A minibinder against a Zn-ribbon OB-fold protein from Chloroflexota

The surface that the binder covered was a stretch of β-sheet and its neighbouring loops on a Zn-ribbon domain-containing OB-fold protein from Chloroflexota. The 77-residue binder began with its first strand along an edge strand of the target and its first helix across the face of the sheet. All structures and binding effects described here came from models, and none should be taken as an experimental result.

Target sequence: MVPLREGMFRMPDRLDMPAALLGDRCRNCGESFFPPRVFCAACSSGEMEAVEFASTGEIDTFTIVRQQPPNSVMVPPYAIVRVRLDDGPTVQTVMATEDIGSARIGQQVQLAARRLMEDESGNIVVSFMARPIPS

Starting binder: GDEDEDDNLIYELEINIKIKKDGEDVTYKMNLKLSKKSSINDFFDFIKMVGKITDILKKHDGDLEKAEKEIKKVVKQ

Modelled complex:
């Protein structure tokens, strides 16, 4: 398994396990960022501390995609979601077809490592995706 | 023709953006025009574009008339 982009999340041992996003926090003002930054966007400090964020949060906004855009990696329908992480920033990711049926603003979700595609060498390419937390 | 033979075609896609406005969930339907010239990065760029549109809608409290000019900048490629 290989990540879609290196340094974005802690790769778990298996698919469908929680994915912890790798970002940073400004030591001067306390703002958190994903992906990591060289300088704080809030106060311009260069004092950035690496942080591993909680994988849980809630849906802030979402968008259902029902038609396939050109060269789409995912087959519709799926959702593009913004997740407000419990201890960190708001991040954007996706929800797969099997997960979007109950999607709503305020829904509790967990980021998980999911299969996105297979590359030309046969590697399983993994990304983080939101999935519902059972109630 | 079928989609596997088409280059440089413009595809129209409908997206449904859901935001909270005045304490209520509101859905905005939008049609986007995208070209077939793409790579794996075009999927990521599409995701970013939808996120930017969502931010613009939230900035204007879901008022499409106020948001339209900014949204057009983001959709233009």
């Amino acid at each position: 398994m290989v990540p879609l982009r290196e340094g974005m999340f802690r790769m778990p041992d298996r698919l469908d396990m929680p994915a912890a996003l790798l970002g940073d926090r400004c030591r001067n003002c306390g703002e958190s960022f994903f992906p990591p930054r060289v300088f704080c966007a809030a106060c311009s400090s260069g004092e950035m501390e690496a942080v591993e964020f909680a994988s849980t949060g809630e849906i802030d906004t979402f968008t259902i995609v029902r038609q396939q855009p050109p060269n789409s990696v995912m087959v519709p329908p799926y959702a593009i979601v913004r997740v407000r992480l419990d201890d960190g920033p708001t991040v954007q990711t996706v929800m797969a077809t099997e997960d979007i049926g109950s999607a709503r603003i305020g829904q509790q979700v967990q980021l998980a490592a999911r299969r996105l595609m297979e590359d030309e060498s046969g590697n399983i390419v993994v990304s983080f995706m939101a999935r519902p937390i059972p109630s | 023709g079928d989609e596997d033979e088409d280059d440089n075609l413009i595809y129209e896609l409908e997206i449904n953006i859901k935001i909270k406005k005045d304490g209520e969930d509101v859905t905005y339907k939008m049609n986007l025009k995208l070209s077939k010239k793409s790579s794996i990065n075009d999927f990521f760029d599409f995701i970013k574009m939808v996120g930017k549109i969502t931010d613009i809608l939230k900035k204007h409290d879901g008022d499409l008339e106020k948001a339209e000019k900014e949204i057009k900048k983001v959709v233009k490629q």

Each trial altered the working design, meaning the best binder up to that point, and was compared with it.

Trial 1 made I40V in the loop before the binder's first helix, and the predicted outcome for engagement of the target was no change. Isoleucine had rested against target V73 and M117, whereas valine, a methyl group shorter, kept no lasting contact. Binder S38 also lost its hydrogen bond to target N71. These contacts appeared dispensable, and the starting sequence remained the working design.

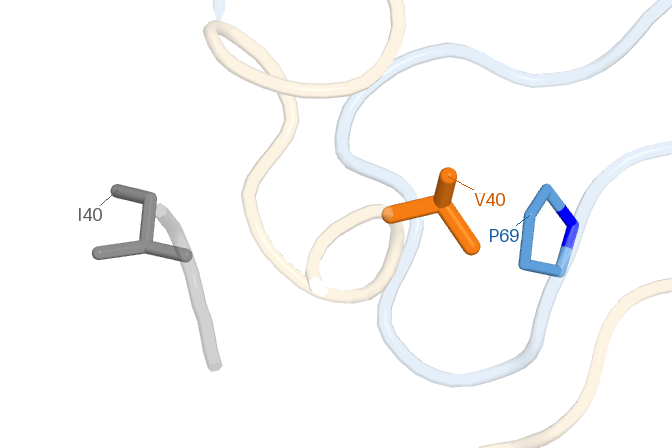
I40V near target P69, with the old binder laid onto the new pose, the old side chain in gray, the new one in orange and the target in blue. In every panel, a dashed line is a polar contact in that particular model; the text goes by what most predictions agree on, which may be fewer bonds.

Trial 2, V75L, basically moved predicted binding nowhere. The position lay in the binder's second helix, where neither side chain engaged the target, and valine stayed.

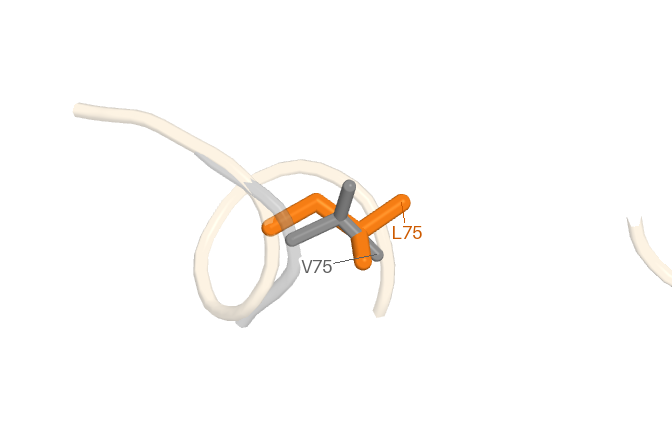
V75L, with no target residue close enough to draw.

Trial 3 paired Y11E/K20Y in the binder's first strand, and the model marked the pair as affinity-reducing. Y11 had lain against target P70, and K20 against target I105. The variant could not be placed on the target with confidence, so there were no new contacts to explain the loss, and both changes were dropped.

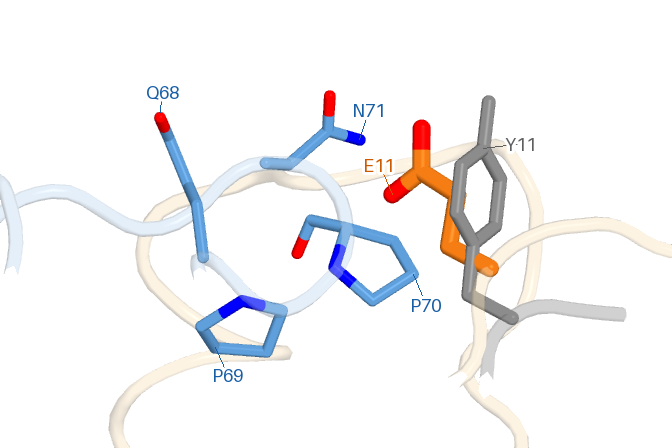
Y11E beside target Q68, P69, P70 and N71, with the variant laid onto the earlier design's pose.

Trial 4 introduced K58E in the first helix, and against the working design it came out ahead in predicted binding. Lysine had formed a salt bridge with target D60 and leaned on target T61. Glutamate turned instead to target R82, already the partner of binder D55. An acid probably suited the neighbourhood of that arginine better than another positive charge did. Although a few contacts elsewhere lapsed, including the hydrogen bond from binder G51 to R82, this became the working design.

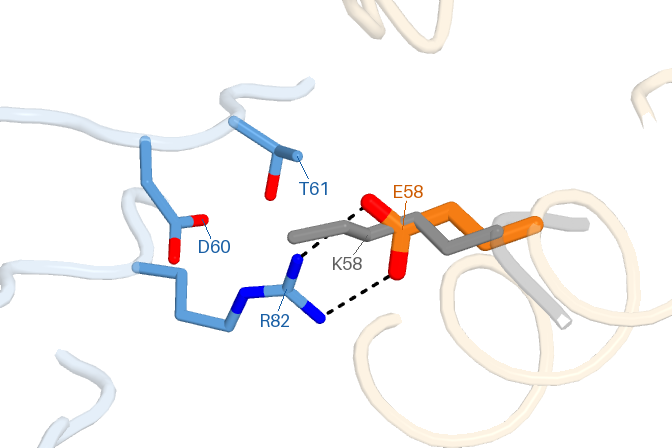
K58E with target D60, T61 and R82.

Trial 5 combined Y11E/F44E, and the computed engagement of the target was unchanged. Strand position 11 lost its contact with target P70. In the helix, where F44 had only grazed target R5, glutamate made a salt bridge with it and touched target L4. A gain and a loss may have cancelled, and neither change was kept. Since Y11E was tolerated here, K20Y became the likelier cause of the loss in trial 3, though this was no clean test.

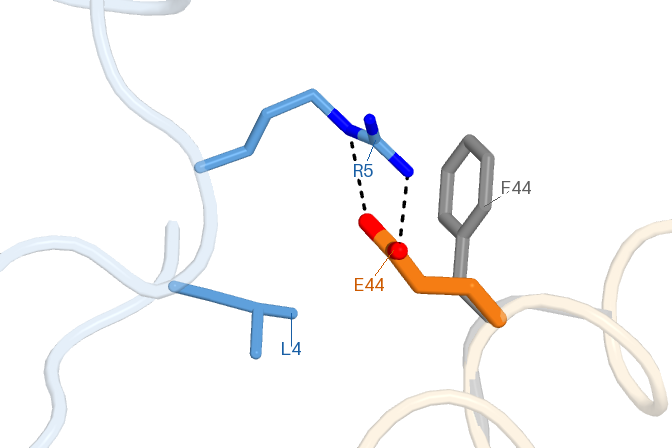
F44E with target L4 and R5.

Trial 6, F46W in the first helix, pushed predicted binding neither up nor down. Tryptophan kept phenylalanine's contacts with target V65, P69 and I80 and added a hydrogen bond to target Y78. The site evidently had room for a larger ring without rewarding it, and F46 stayed.

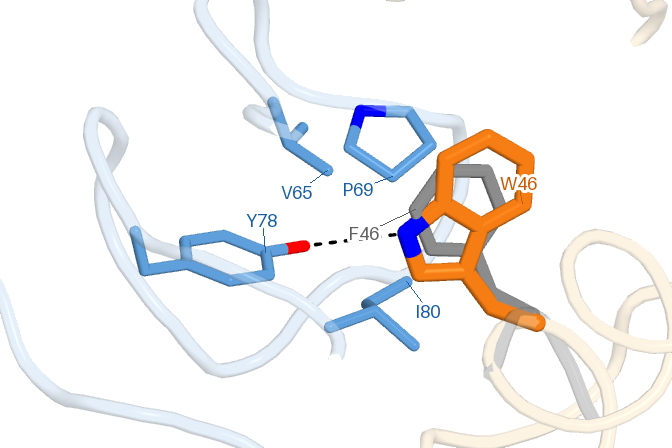
F46W among target V65, P69, Y78 and I80.

Trial 7 tested L13M in the first strand, which the model read as affinity-neutral. Leucine had touched target Q67 and P69, while the more flexible methionine touched Q67 and Q68. This looked like an even exchange between similar hydrophobic side chains, and leucine was retained.

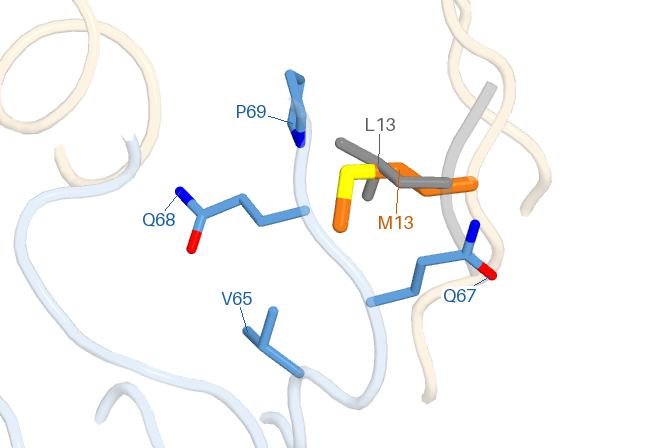
L13M with target V65, Q67, Q68 and P69.

Trial 8, D25L/E58L, came out level with the working design in predicted binding. Position 25, in the binder's second strand, touched target I105 with either side chain. L58 gave up the salt bridge and merely brushed target T61 and R82, while binder G51 regained its hydrogen bond to R82. Removing the lysine may therefore have mattered as much in trial 4 as forming the bridge, unless D25L was compensating here. The pair was set aside.

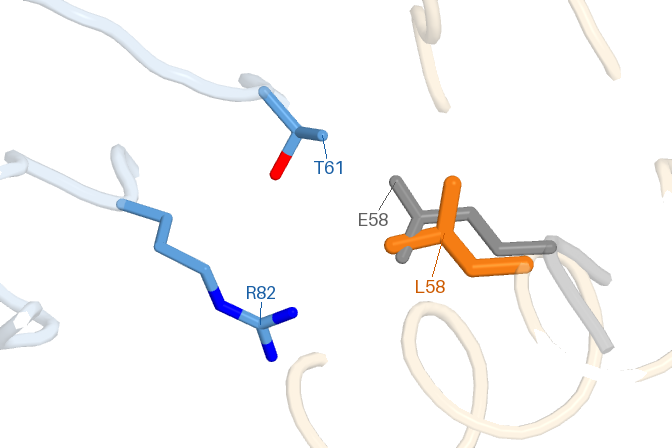
E58L with target T61 and R82.

Trial 9 made I47A/D55F in the first helix, and the predicted result for engagement was a loss. I47 had sat against target I80, Q92 and V94, with a backbone hydrogen bond to Q92, and alanine kept only I80. F55 lost the salt bridge to target R82 and found nothing in its place. Either the thinner hydrophobic packing or the missing charge could have been responsible, and both changes were discarded.

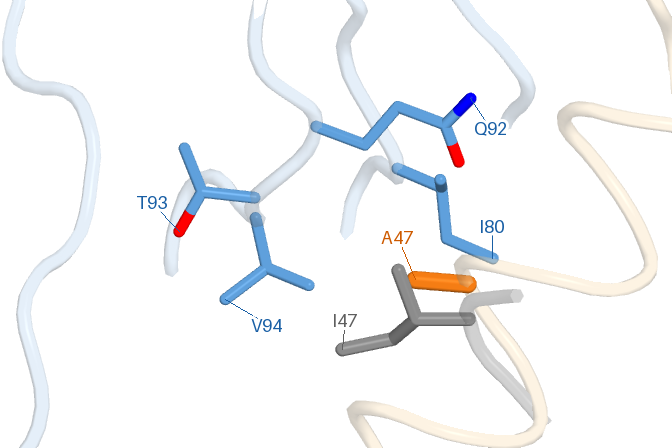
I47A with target I80, Q92, T93 and V94.

Trial 10, I17L/F44Y, drove predicted binding sharply upward. Where F44 had just reached target R5, tyrosine lay against target L4, R5 and M8 and hydrogen-bonded to target S127. Its ring could cover nonpolar surface while its hydroxyl met a polar partner, a combination that neither phenylalanine nor glutamate had offered. In the strand, I17 had rested on target T63, whereas L17 only skimmed target T61 and I105.

The binder also settled differently, its strand slipping by two residues along the target's edge. The backbone of binder N16 now paired with target F62 instead of I64, and binder E12 paired with target R66. The tyrosine was the more obvious contributor, but I17L may have favored the new register, and no variant separated them. Both entered the working design.

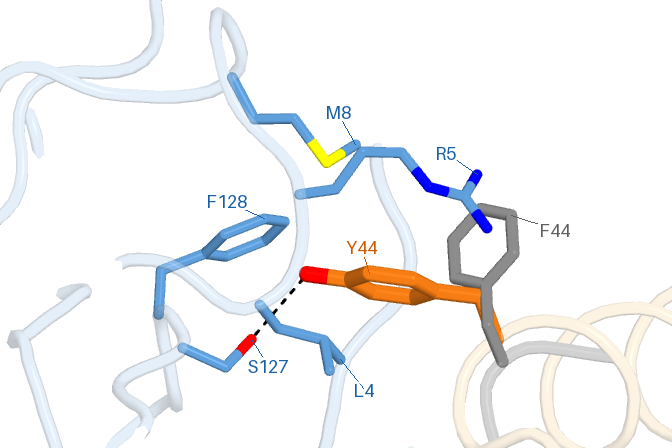
F44Y with target L4, R5, M8, S127 and F128.

Trial 11 brought N41L/F46H, a pair computed to be strongly affinity-reducing. Loop position 41 made only glancing contact with the target before and after. F46 had covered target V65 and I80, but histidine left them for target P69 and Y78, hydrogen-bonding to the latter. Tryptophan had made such a bond while still covering V65 and I80, so uncovering that hydrophobic patch was the likelier cause. Neither change was kept.

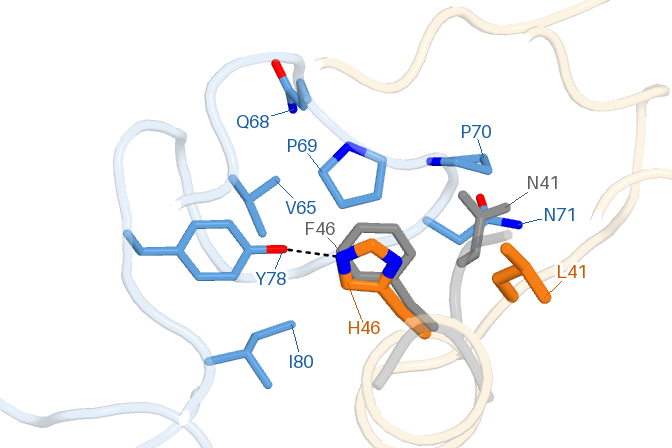
F46H and N41L with target V65, Q68, P69, P70, N71, Y78 and I80.

Trial 12, L17F/F43R, fell below the working design in predicted binding. Position 17 remained at the margin of target T61 and I105. In the helix, F43 had nestled among target L4, M74, V94 and L116, of which arginine retained only L116, and binder Y44 lost its bond to target S127. A charged group was probably a poor match for so nonpolar a pocket, and the pair was dropped.

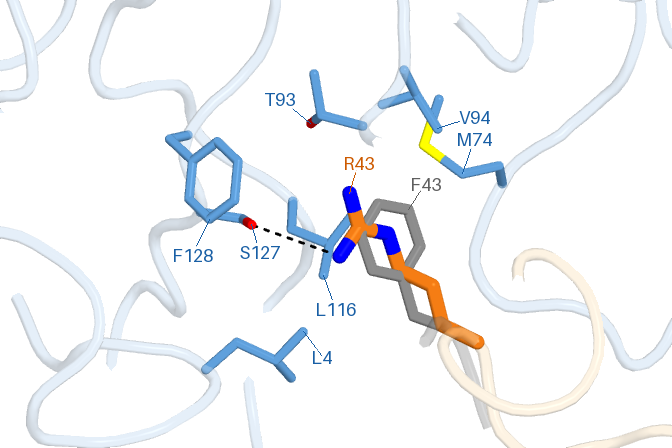
F43R with target L4, M74, T93, V94, L116, S127 and F128.

Trial 13 made L13E/E58D, and the modelled engagement of the target worsened. Since trial 10, L13 had lain on target T63 and V65. Glutamate kept V65 but reached toward target R66 and Q67, hydrogen-bonding to their backbone, while the binder moved and its E12 lost the backbone pairing with those residues. D58, a methylene shorter than glutamate, no longer reached target R82. Losing that bridge had been tolerated in trial 8, which pointed to the disturbed strand as the larger problem. Neither change went forward.

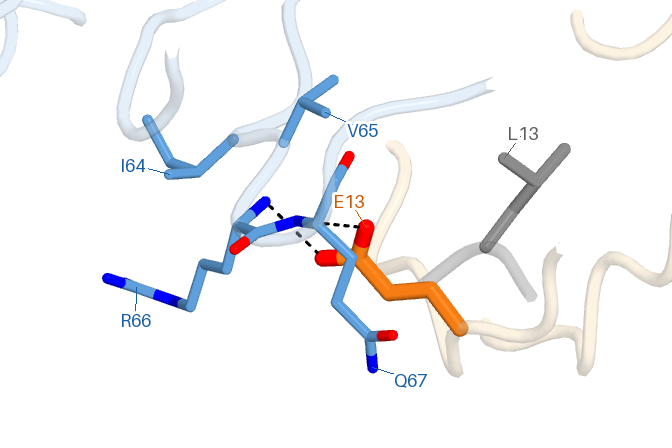
L13E with target I64, V65, R66 and Q67, with the old binder laid onto the new pose.

Trial 14, F43K/D55M, sent predicted binding steeply downward. Lysine abandoned most of the phenylalanine's pocket for target V73 and M117, and methionine traded the salt bridge with target R82 for a faint touch. This echoed the losses with a charge at position 43 and without the acid at 55, though the cost could not be divided between them. The working design stood.

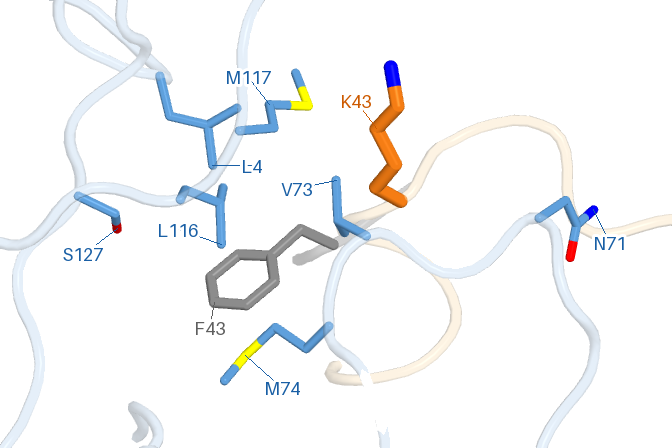
F43K with target L4, N71, V73, M74, L116, M117 and S127.

Trial 15 paired I10L/F46S, and the prediction classed it as affinity-reducing. Strand position 10 exchanged packing against target Q67 for a backbone hydrogen bond to it. Serine was too small to cover target V65 and I80 as F46 had, and only grazed target Y78 and I80. Binder Y44 also lost its bond to target S127. The result again suggested a need for hydrophobic bulk at position 46, and the pair was rejected.

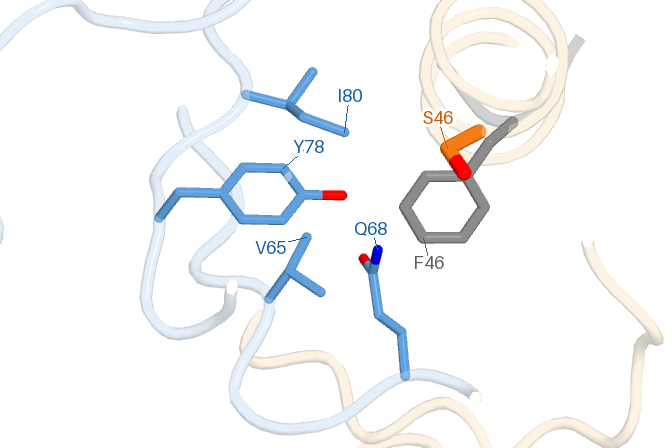
F46S with target V65, Q68, Y78 and I80.

Trial 16, E12Q, matched the working design in predicted binding. Glutamine preserved the backbone pairing with target R66 and Q67 and added a further hydrogen bond to Q67. This strand position seemed to work mainly through its main chain, and glutamate stayed.

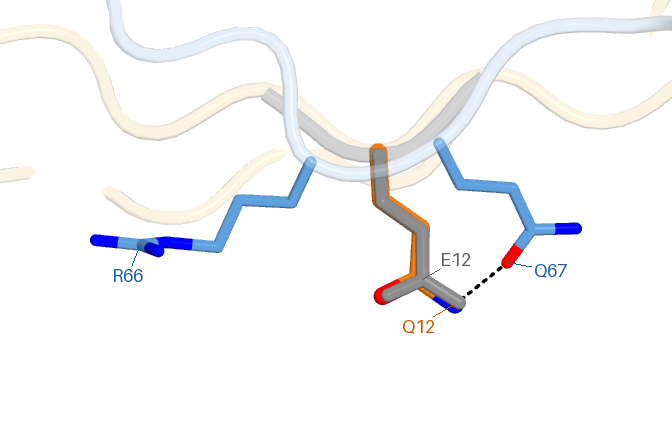
E12Q with target R66 and Q67.

Trial 17 made S38K/N41K in the loop before the first helix, with no change in predicted engagement. Position 38 stayed clear of the target, and K41 gave up asparagine's slight contact with target N71 and V73. The added charges apparently had nothing to pair with, and they were not adopted.

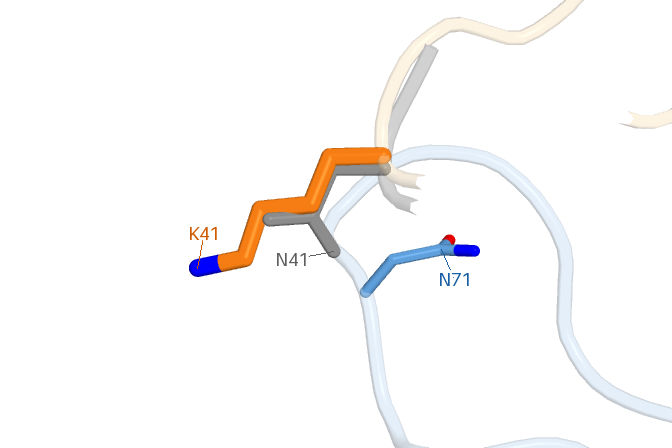
N41K near target N71.

Trial 18, N16Y in the first strand, left computed binding essentially where it was. Both residues paired with the backbone of target F62 and lay against that residue. As at position 12, the main chain probably did the work, and asparagine remained.

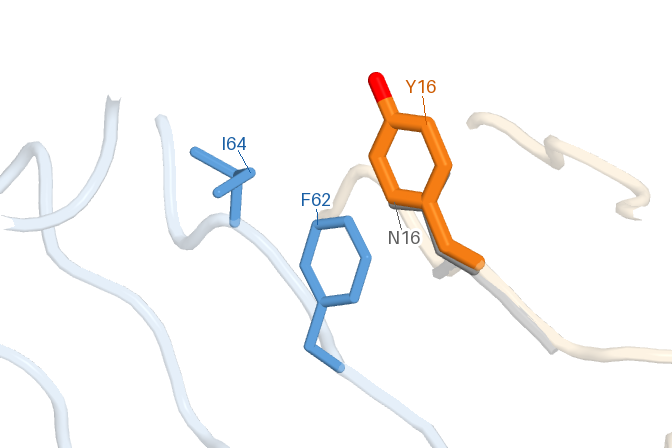
N16Y with target F62 and I64.

Trial 19 combined L9Y/H60Y, which the model marked as affinity-enhancing. At the start of the first strand, tyrosine lay against target P69 as leucine had, and binder L17 gained firmer contact with target T61. Helix position 60 made no lasting contact with the target in either form. Aromatic rings often stack well on proline, but the contacts did not settle which change helped. Both were kept.

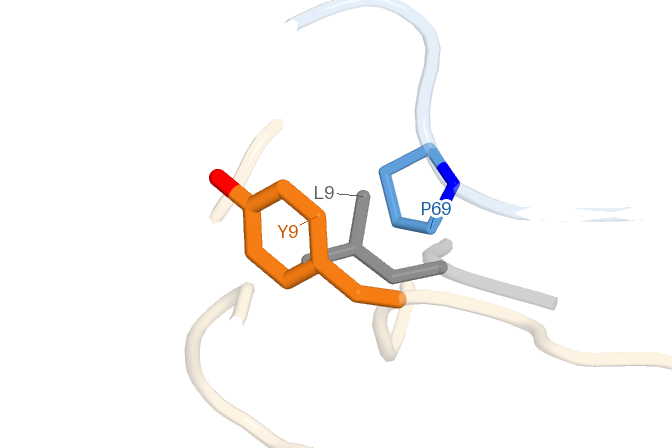
L9Y with target P69.

That variant was the best of the run. It carried L9Y/I17L/F44Y/K58E/H60Y, its interface was modelled with confidence, and its predicted binding was far better than that of the starting design.

Final binder: GDEDEDDNYIYELEINLKIKKDGEDVTYKMNLKLSKKSSINDFYDFIKMVGKITDILEKYDGDLEKAEKEIKKVVKQ

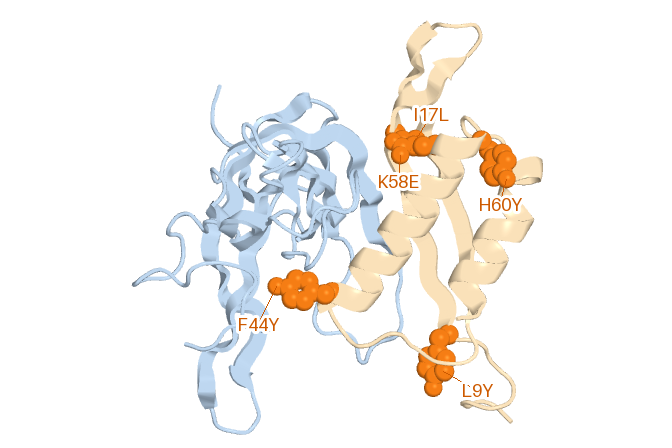
The whole final complex, with the target pale blue, the binder pale orange and the side chains that differ from the start as orange spheres.

Overall, the predictions favored a binder strand paired with the target's edge at F62, I64, R66 and Q67. Binder positions 12 and 16 tolerated other side chains, while position 13 seemed best kept hydrophobic against target T63 and V65, with tyrosine at position 9 beside target P69. On the helix, they favored phenylalanine at 43 in the pocket of target L4, M74, V94 and L116, a large hydrophobic ring at 46 over target V65 and I80, and isoleucine at 47 against target I80. Tyrosine at 44, reaching target S127 and accompanied by leucine at 17, came with the largest predicted gain. Near target R82, they favored aspartate at 55 and glutamate over lysine at 58.

Judging from paired changes, the things to avoid were a positive charge at 43, small or polar residues at 46, alanine at 47, an acid at 13, loss of the acid at 55 and possibly tyrosine at 20. An extra hydrogen bond brought no predicted benefit by itself, and did not make up for leaving the target's hydrophobic surface uncovered.